The target is a DUF306 domain-containing protein from Usitatibacter rugosus.

Target sequence: MPEPVTLAGTGWTVPGAANPGAAARLEFSTTGRVTGFTGCNMLTGSYTYDGDRLEVAAATTKRACLGAGNEAEALMLAILAGRPRAAISGNKLILTTPDGKRLELDRN

Starting minibinder sequence: SFAMSAEQMKEFKKQFKRYYRYIRKVNPNLSEKELRKFMKRFVMKFFLRNGIMSEDDEDDFEVNEEDLEELMAAQ

Structure prediction before any mutation:
């Protein structure tokens, strides 16, 4: 039986951004809300986590990014839409979709 | 979302460069501010033409100004 992963009440940031304001990030509330920044757009919505798969229903603001923010956003949205598994190891959250896409985030 | 695939981004940059050179050629005295307006309109039309954006989103369309400036400076 795998150890339960607790997303509720946690916040996470994707490393490697040029500055802290540009970093993609996610916050999971204790009430089933998710908020964040894709690397390009603000994100808000709802999530459920059943201990195996993360389900996200979210909307973003509609800004176009033409550089590194575009790639960051594309990956985050593909991950969140892909019903990823969540694994927490120390200060790392790893989201992995069934098709093998992977996003690693650092605990805030 | 207005995220582009790597293939779309490559095609976008190619067409961006061609349009930038065209506008500069036919309007050599444009201010930087006015040139940015032409290039933003090009971005919007590329997004519409390639199915990245729907017509419903036109009024809310924004471009990251820093990214646009970087791309224009690389021409």
């Amino acid at each position: 039986m795998p150890e339960p992963v607790t997303l509720a009440g946690t916040g996470w940031t994707v490393p490697g951004a040029a500055n802290p304001g540009a970093a993609a990030r996610l916050e999971f509330s204790t009430t089933g809300r998710v908020t964040g920044f894709t690397g390009c757009n603000m994100l808000t919505g709802s999530y459920t986590y059943d201990g195996d798969r993360l389900e996200v229903a979210a909307a973003t603001t509609k800004r176009a990014c033409l550089g590194a923010g575009n790639e960051a956003e594309a990956l985050m949205l593909a991950i969140l839409a892909g019903r990823p598994r969540a694994a927490i190891s120390g200060n790392k959250l790893i989201l992995t979709t069934p098709d093998g896409k992977r996003l690693e985030l650092d605990r805030n | 979302s207005f995220a582009m695939s790597a293939e779309q981004m490559k095609e976008f940059k190619k067409q961006f460069k061609r349009y930038y050179r065209y506008i500069r050629k036919v309007n050599p005295n444009l201010s930087e501010k006015e040139l940015r307006k032409f290039m933003k309109r090009f971005v919007m039309k590329f997004f519409l033409r390639n199915g990245i954006m729907s017509e419903d989103d036109e009024d809310d369309f924004e471009v990251n100004e820093e990214d646009l400036e970087e791309l224009m400076a690389a021409q």

All structures and binding effects described here came from computation, not from measurement.

## Step 1: Phe2→Leu and Leu68→Phe

In the starting design, which served as the first lead, binder Phe2 lay against the target's loop residues Lys62 and Ala64, while Leu68, in the binder's fourth helix, only grazed target Leu66. According to the prediction, the variant with Phe2→Leu and Leu68→Phe bound worse than the current lead. It could not be placed reliably on the target, so no contacts explained the loss, and the pair was dropped.

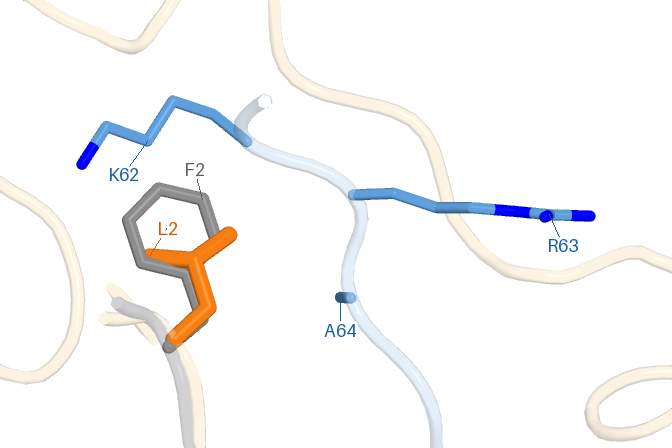
Phe2→Leu near target Lys62, Arg63 and Ala64, with the old side chain gray, the new one orange and the target's residues blue. The close-ups each come from a single predicted structure, whose polar contacts are dashed; some don't hold up in repeat predictions, and the text doesn't count them.

## Step 2: Met4→Val and Asn64→Ile

The backbone of binder Met4 was hydrogen-bonded to target Asn70. Binder Asn64, also in a loop, touched target Arg63 and Cys65 and shared a backbone hydrogen bond with Ala64. With Met4→Val and Asn64→Ile, the binder was expected to bind far less avidly than the current lead, which stayed in place. The variant's position on the target was uncertain. Both new side chains branch close to the backbone and may have disturbed those bonds, though neither was tested alone.

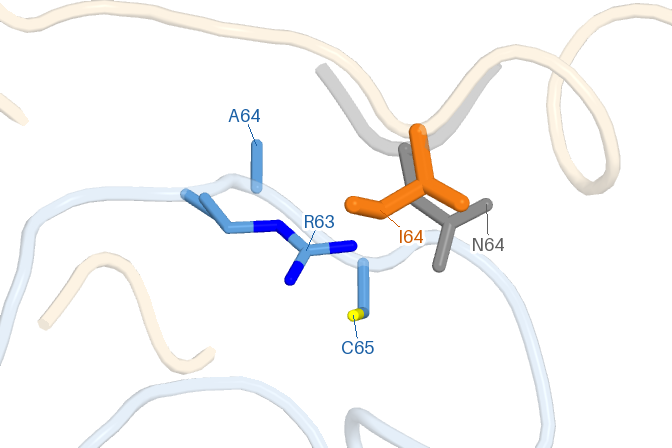
Asn64→Ile beside target Arg63, Ala64 and Cys65.

## Step 3: Ala3→Val

Ala3, in the binder's N-terminal loop, rested against Ala74 on a target helix. Ala3→Val improved predicted binding, and the variant became the current lead. Valine kept the contact with Ala74 and also reached Glu73, so its extra methyl groups probably covered helix surface that alanine had left open.

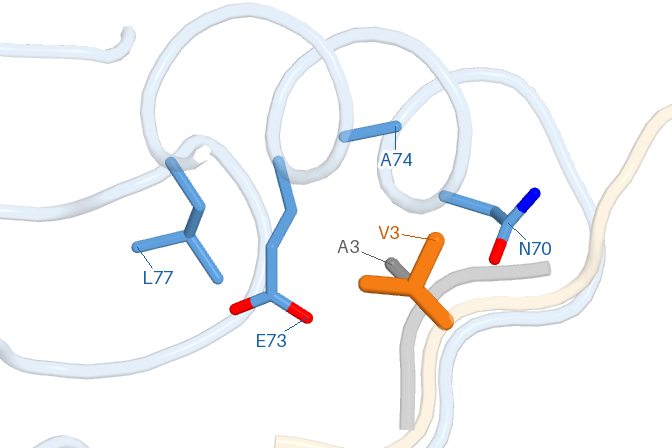
Ala3→Val with target Asn70, Glu73, Ala74 and Leu77.

## Step 4: Val3→Ala and Asn64→Asp

Binder Val3 spanned target Glu73 and Ala74, and binder Asn64 lay along target Arg63 to Cys65. Val3→Ala with Asn64→Asp left a weaker predicted binder, which was set aside. Asp64 kept the old contacts and added a salt bridge to Arg63, but Ala3 no longer reached Glu73. The new charge pair apparently did not make up for undoing the previous step.

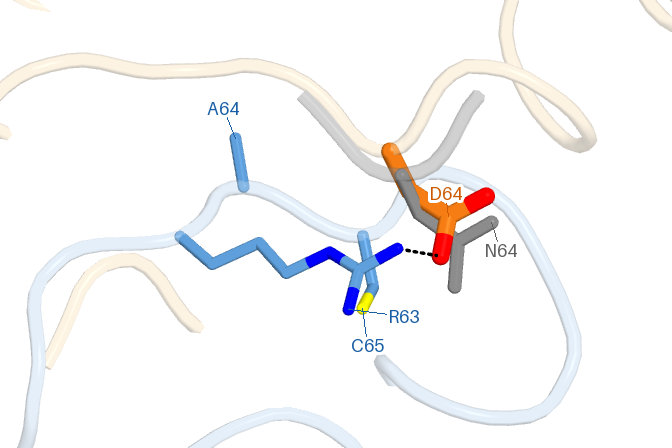
Asn64→Asp beside target Arg63, Ala64 and Cys65.

## Step 5: Phe2→Leu

The ring of binder Phe2 touched target Lys62 and Ala64. Following Phe2→Leu alone, the modelled complex was about as stable as before, and the lead kept its phenylalanine. Leucine touched the same residues, suggesting that an aromatic ring was not essential. Elsewhere, binder Asp57 lost its salt bridge to target Lys62 and binder Glu62 lost contact with target Arg63, at no evident net cost.

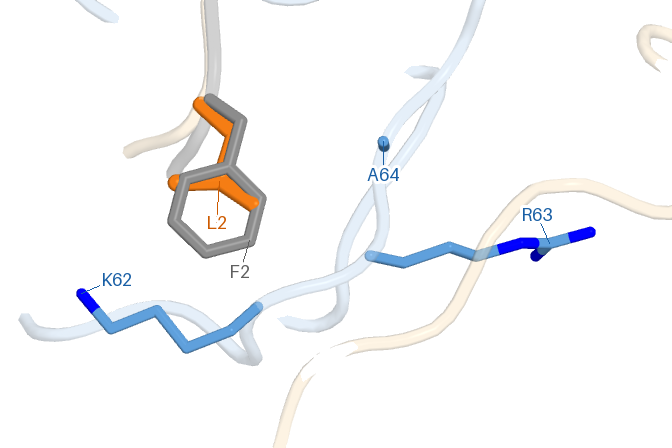
Phe2→Leu near target Lys62, Arg63 and Ala64.

## Step 6: Phe2→Val and Phe61→Lys

Binder Phe2 lay on target Lys62 and Ala64, which the binder's loop residue Phe61 touched only lightly. The variant with Phe2→Val and Phe61→Lys was predicted to bind far worse than the current lead and was discarded. No dependable arrangement of the complex emerged. Removing both rings may have stripped away too much nonpolar surface, and the added positive charge may have been repelled by target Lys62 and Arg63.

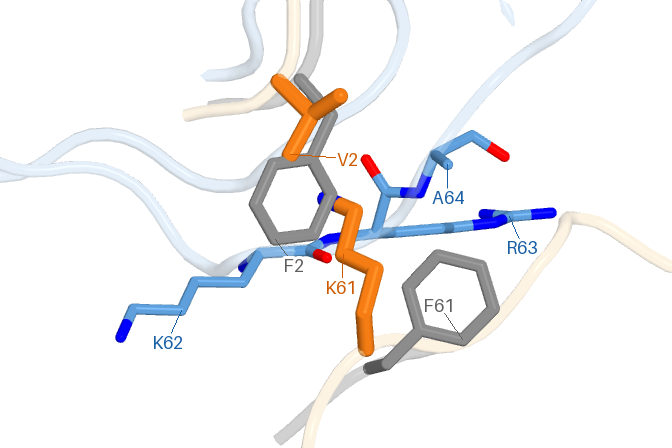
Phe2→Val and Phe61→Lys with target Lys62, Arg63 and Ala64.

## Step 7: Met4→Leu

Binder Met4 held target Asn70 through a backbone hydrogen bond. The binder with Met4→Leu was expected to bind about as avidly as the current lead, so methionine stayed. Leu4 preserved the bond, and binder Phe47 gained a contact with target Leu66. Leucine resembles methionine in size and hydrophobicity, which probably let the backbone sit as before.

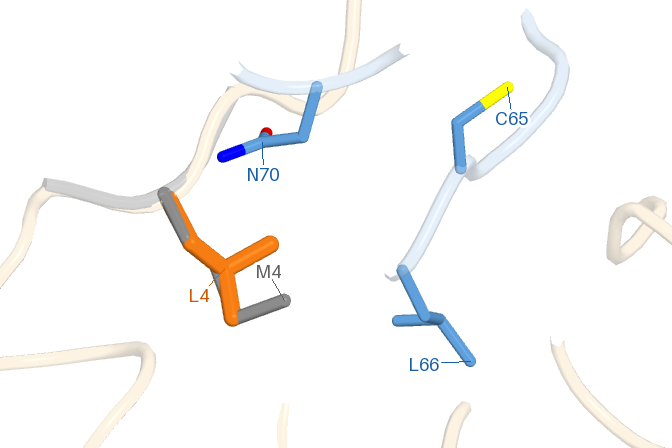
Met4→Leu near target Cys65, Leu66 and Asn70.

## Step 8: Phe12→Tyr

Phe12, in the binder's first helix, pressed against target Leu66. Phe12→Tyr severely impaired predicted binding and was not kept. The model left the binder's placement in doubt, so the new contacts were unknown. Tyrosine adds only a hydroxyl, but that group can be costly in a tight nonpolar space with no hydrogen-bond partner.

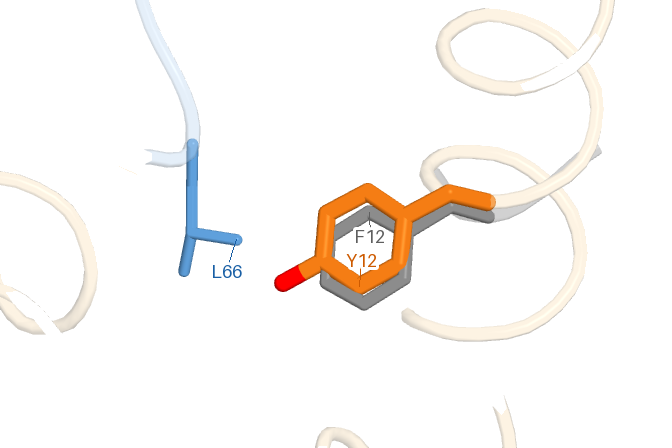
Phe12→Tyr beside target Leu66.

## Step 9: Leu30→Ala and Phe47→Tyr

The binder's loop residue Leu30 had no lasting contact with the target, while Phe47, in its second helix, touched target Ala64. Leu30→Ala with Phe47→Tyr gave a stronger predicted binder, and both substitutions entered the current lead. Ala30 remained away from the interface, whereas Tyr47 touched both Ala64 and Leu66. That wider coverage was a plausible reason, though an indirect effect of Ala30 could not be excluded.

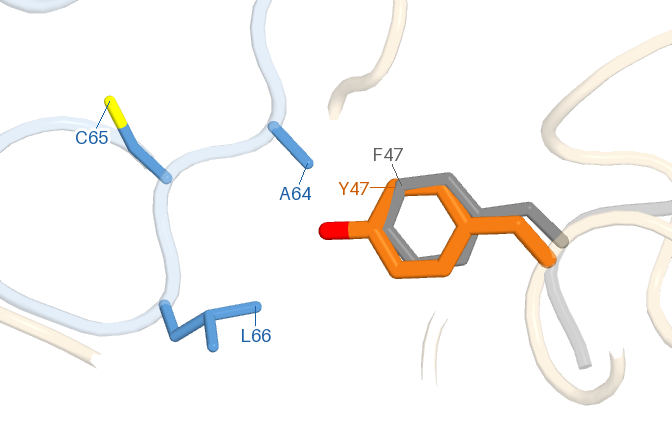
Phe47→Tyr with target Ala64, Cys65 and Leu66.

## Step 10: Ser1→Tyr

Ser1, at the binder's N-terminus, just brushed Glu73 and Leu77 on the target helix. Following Ser1→Tyr, the modelled complex was less stable, and the lead kept serine. Tyr1 did settle against Leu77, so the contacts did not explain the loss. A bulky residue may have been awkward to accommodate at this end of the chain.

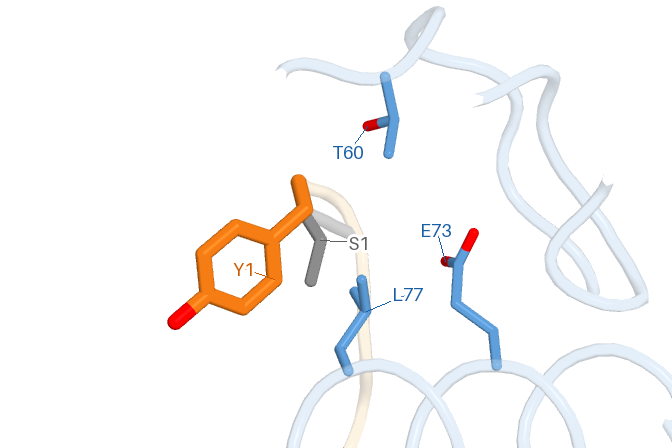
Ser1→Tyr near target Thr60, Glu73 and Leu77.

## Step 11: Phe2→Leu and Asp60→Glu

Binder Phe2 still touched target Lys62 and Ala64, and Asp60, in the binder's third helix, only just reached that lysine. According to the prediction, the variant with Phe2→Leu and Asp60→Glu bound better, and it became the current lead.

Leu2 now touched Lys62 and Arg63, and Glu60 lay against Lys62. Binder Glu62 gained a backbone hydrogen bond to the same lysine, while binder Val63 lost contact with target Leu66. Since Phe2→Leu alone had made little difference in an earlier lead, the longer reach of Glu60 probably mattered, perhaps in combination with the leucine.

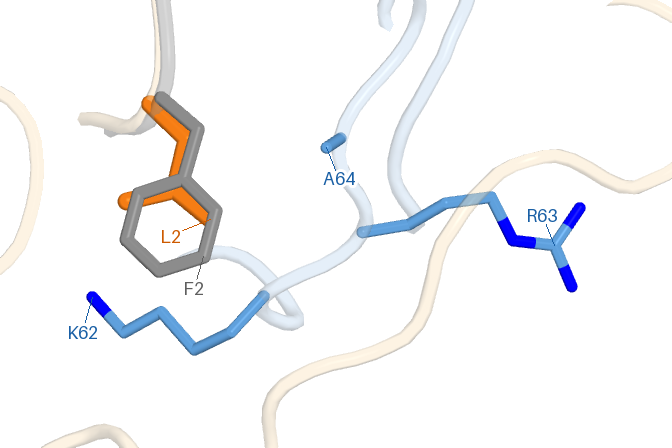
Phe2→Leu near target Lys62, Arg63 and Ala64.

## Step 12: Arg36→Met and Asn64→Asp

Arg36, in the binder's second helix, made no consistent target contact, and binder Asn64 still lay along target Arg63 to Cys65. With Arg36→Met and Asn64→Asp, the binder was expected to bind about as avidly as the current lead, and neither substitution was adopted. Met36 stayed off the target, Asp64 again formed a salt bridge with Arg63, and binder Leu68 gained contact with target Leu66. The bridge may have repaid little more than the cost of pulling water away from its charges.

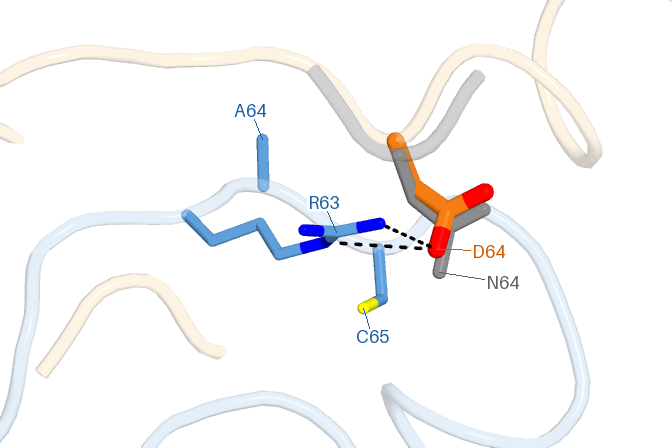
Asn64→Asp beside target Arg63, Ala64 and Cys65.

## Step 13: Phe12→Tyr

Binder Phe12 still pressed against target Leu66, now in a lead containing Tyr47 and Glu60. Here Phe12→Tyr sharply reduced predicted binding and was rejected. This time the model showed Tyr12 touching Leu66, so a lost contact was not the explanation. A large penalty in two different leads suggested that the hydroxyl itself was poorly accommodated.

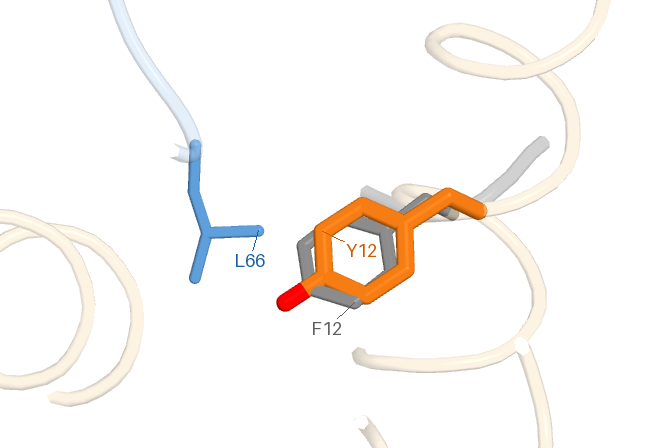
Phe12→Tyr beside target Leu66.

## Step 14: Asp56→Ser

Asp56, in the binder's third helix, had no persistent contact with the target. Asp56→Ser left a roughly equally good binder in the prediction, and the lead was unchanged. Ser56 did not engage the target either, which probably explained why losing this charge mattered so little.

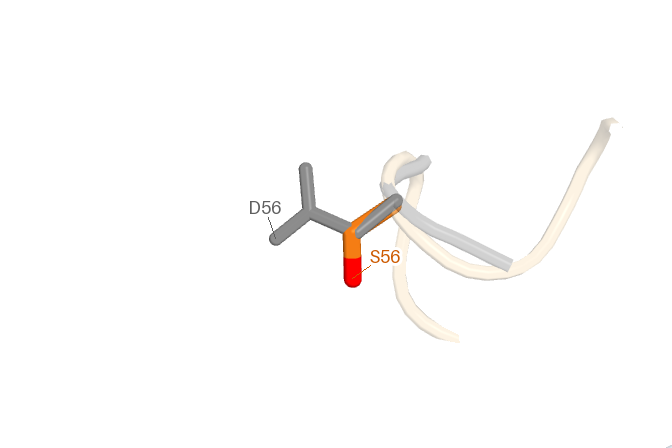
Asp56→Ser, with no target residue close enough to be drawn.

## Step 15: Asp57→Glu and Glu60→Gln

Binder Asp57 and Glu60 both lay against target Lys62. Following Asp57→Glu and Glu60→Gln, the modelled complex was less stable, so the original pair remained. Both new residues touched the lysine, and Glu57 even formed a salt bridge with it. Neutralizing position 60 may have outweighed that bridge, or the longer Glu57 may have fitted less well.

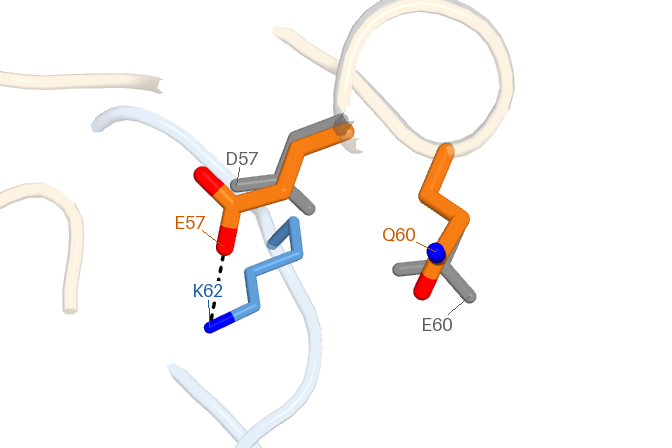
Asp57→Glu and Glu60→Gln beside target Lys62.

## Step 16: Ser1→Leu and Glu62→Arg

Binder Ser1 grazed target Leu77, and binder Glu62 made backbone hydrogen bonds with target Lys62 and Ala64. The variant with Ser1→Leu and Glu62→Arg was predicted to bind worse than the current lead and was dropped. Leu1 rested on Leu77, and Arg62 kept both bonds. A positive charge near target Lys62 and Arg63 could have been unfavorable, but enlarging position 1 had already lowered predicted binding, so either substitution might have been responsible.

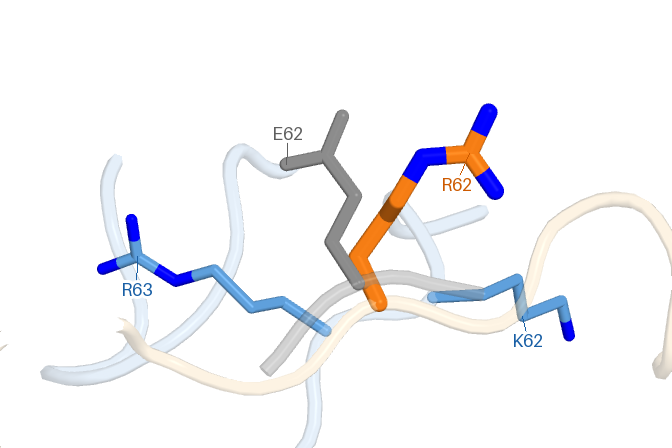
Glu62→Arg near target Lys62 and Arg63.

## Step 17: Met4→Val and Asp57→Arg

Binder Met4 supplied the backbone bond to target Asn70, and binder Asp57 touched target Lys62. With Met4→Val and Asp57→Arg, the binder was expected to bind far less avidly than the current lead, which was retained.

Val4 kept its bond, but Arg57 scarcely reached Lys62, and the lysine also lost its contact with binder Glu60 and its backbone bond with binder Glu62. New contacts from binder Leu2 to target Ala64 and binder Val63 to target Leu66 evidently did not compensate. Charge repulsion was a likely contributor, although Val4 had now featured in both this large loss and that of step 2.

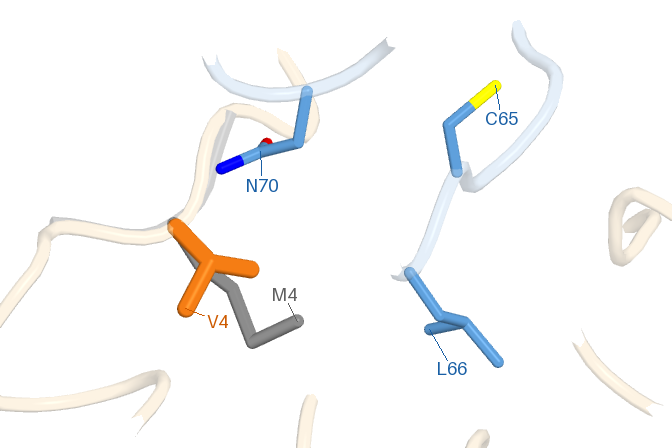
Met4→Val near target Cys65, Leu66 and Asn70.

## Step 18: Val43→Pro and Phe61→Tyr

Val43, in the binder's second helix, touched target Leu66, and binder Phe61 rested on target Ala64. Together, Val43→Pro and Phe61→Tyr greatly impaired predicted binding and were not carried forward.

Pro43 still touched Leu66, but Tyr61 only skimmed Lys62 and Ala64. Binder Leu2 shifted from target Lys62 to Ala64, binder Glu62 lost its backbone bond to that lysine, and binder Val63 regained Leu66. Proline may have distorted the helix, or the new hydroxyl may have unsettled the loop.

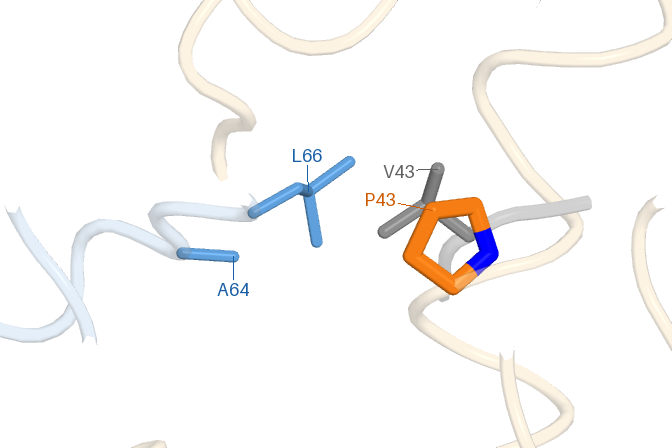
Val43→Pro beside target Ala64 and Leu66.

## Step 19: Val43→Phe

Binder Val43 offered a compact nonpolar surface to target Leu66. Val43→Phe left a weaker predicted binder, so valine stayed. Phe43 touched Ala64 as well as Leu66, but the larger ring probably crowded a space already shared with binder Phe12 and Tyr47.

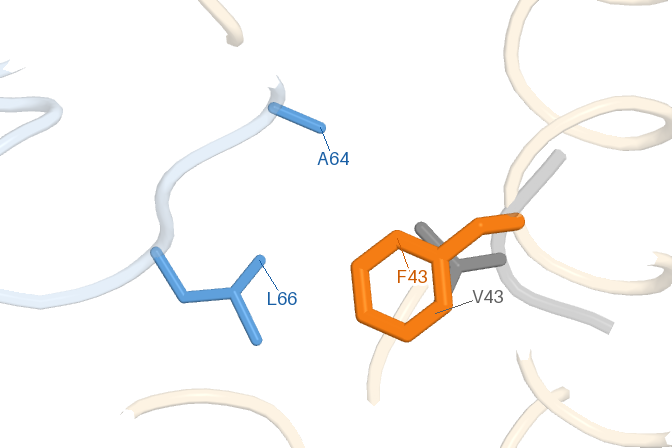
Val43→Phe beside target Ala64 and Leu66.

## The final design

The best design overall was the lead from step 11, carrying Phe2→Leu, Ala3→Val, Leu30→Ala, Phe47→Tyr and Asp60→Glu. It was predicted to bind far better than the starting design, with a confidently modelled interface.

Final sequence: SLVMSAEQMKEFKKQFKRYYRYIRKVNPNASEKELRKFMKRFVMKFYLRNGIMSEDDEDEFEVNEEDLEELMAAQ

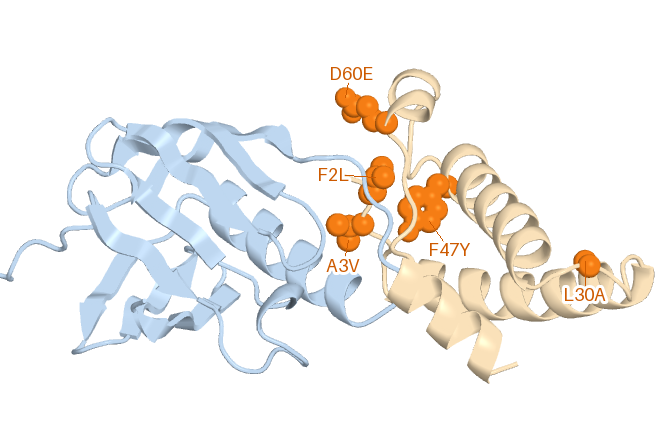
The whole final complex, with the target pale blue, the binder pale orange and the side chains that differ from the start as orange spheres.

## What this target wants from a binder

The predictions favored a binder that gripped the target loop from Lys62 to Leu66 and reached onto the neighboring helix. Target Leu66 was surrounded by binder Met9, Phe12, Val43 and Tyr47, with Asp67 also bonding to its backbone. Position 12 favored phenylalanine without a hydroxyl, position 43 a compact valine, and position 47 accepted tyrosine. Binder Phe61 added nonpolar cover over target Ala64.

Around target Lys62, the favored arrangement was acidic Asp57 and Glu60 alongside a hydrophobic Leu2. The backbones of binder Glu62 and Asn64 bonded to the target loop. On the target helix, binder Val3 covered Glu73 and Ala74, while methionine or leucine at position 4 maintained the backbone bond to Asn70.

The predictions argued against tyrosine at binder position 12 and bulk at positions 1 and 43. Positive charges at 57, 61 or 62, valine at 2 or 4, proline at 43, tyrosine at 61, isoleucine at 64 and phenylalanine at 68 also appeared in weaker designs, though only in paired substitutions. An extra contact or salt bridge was not enough by itself to improve predicted binding.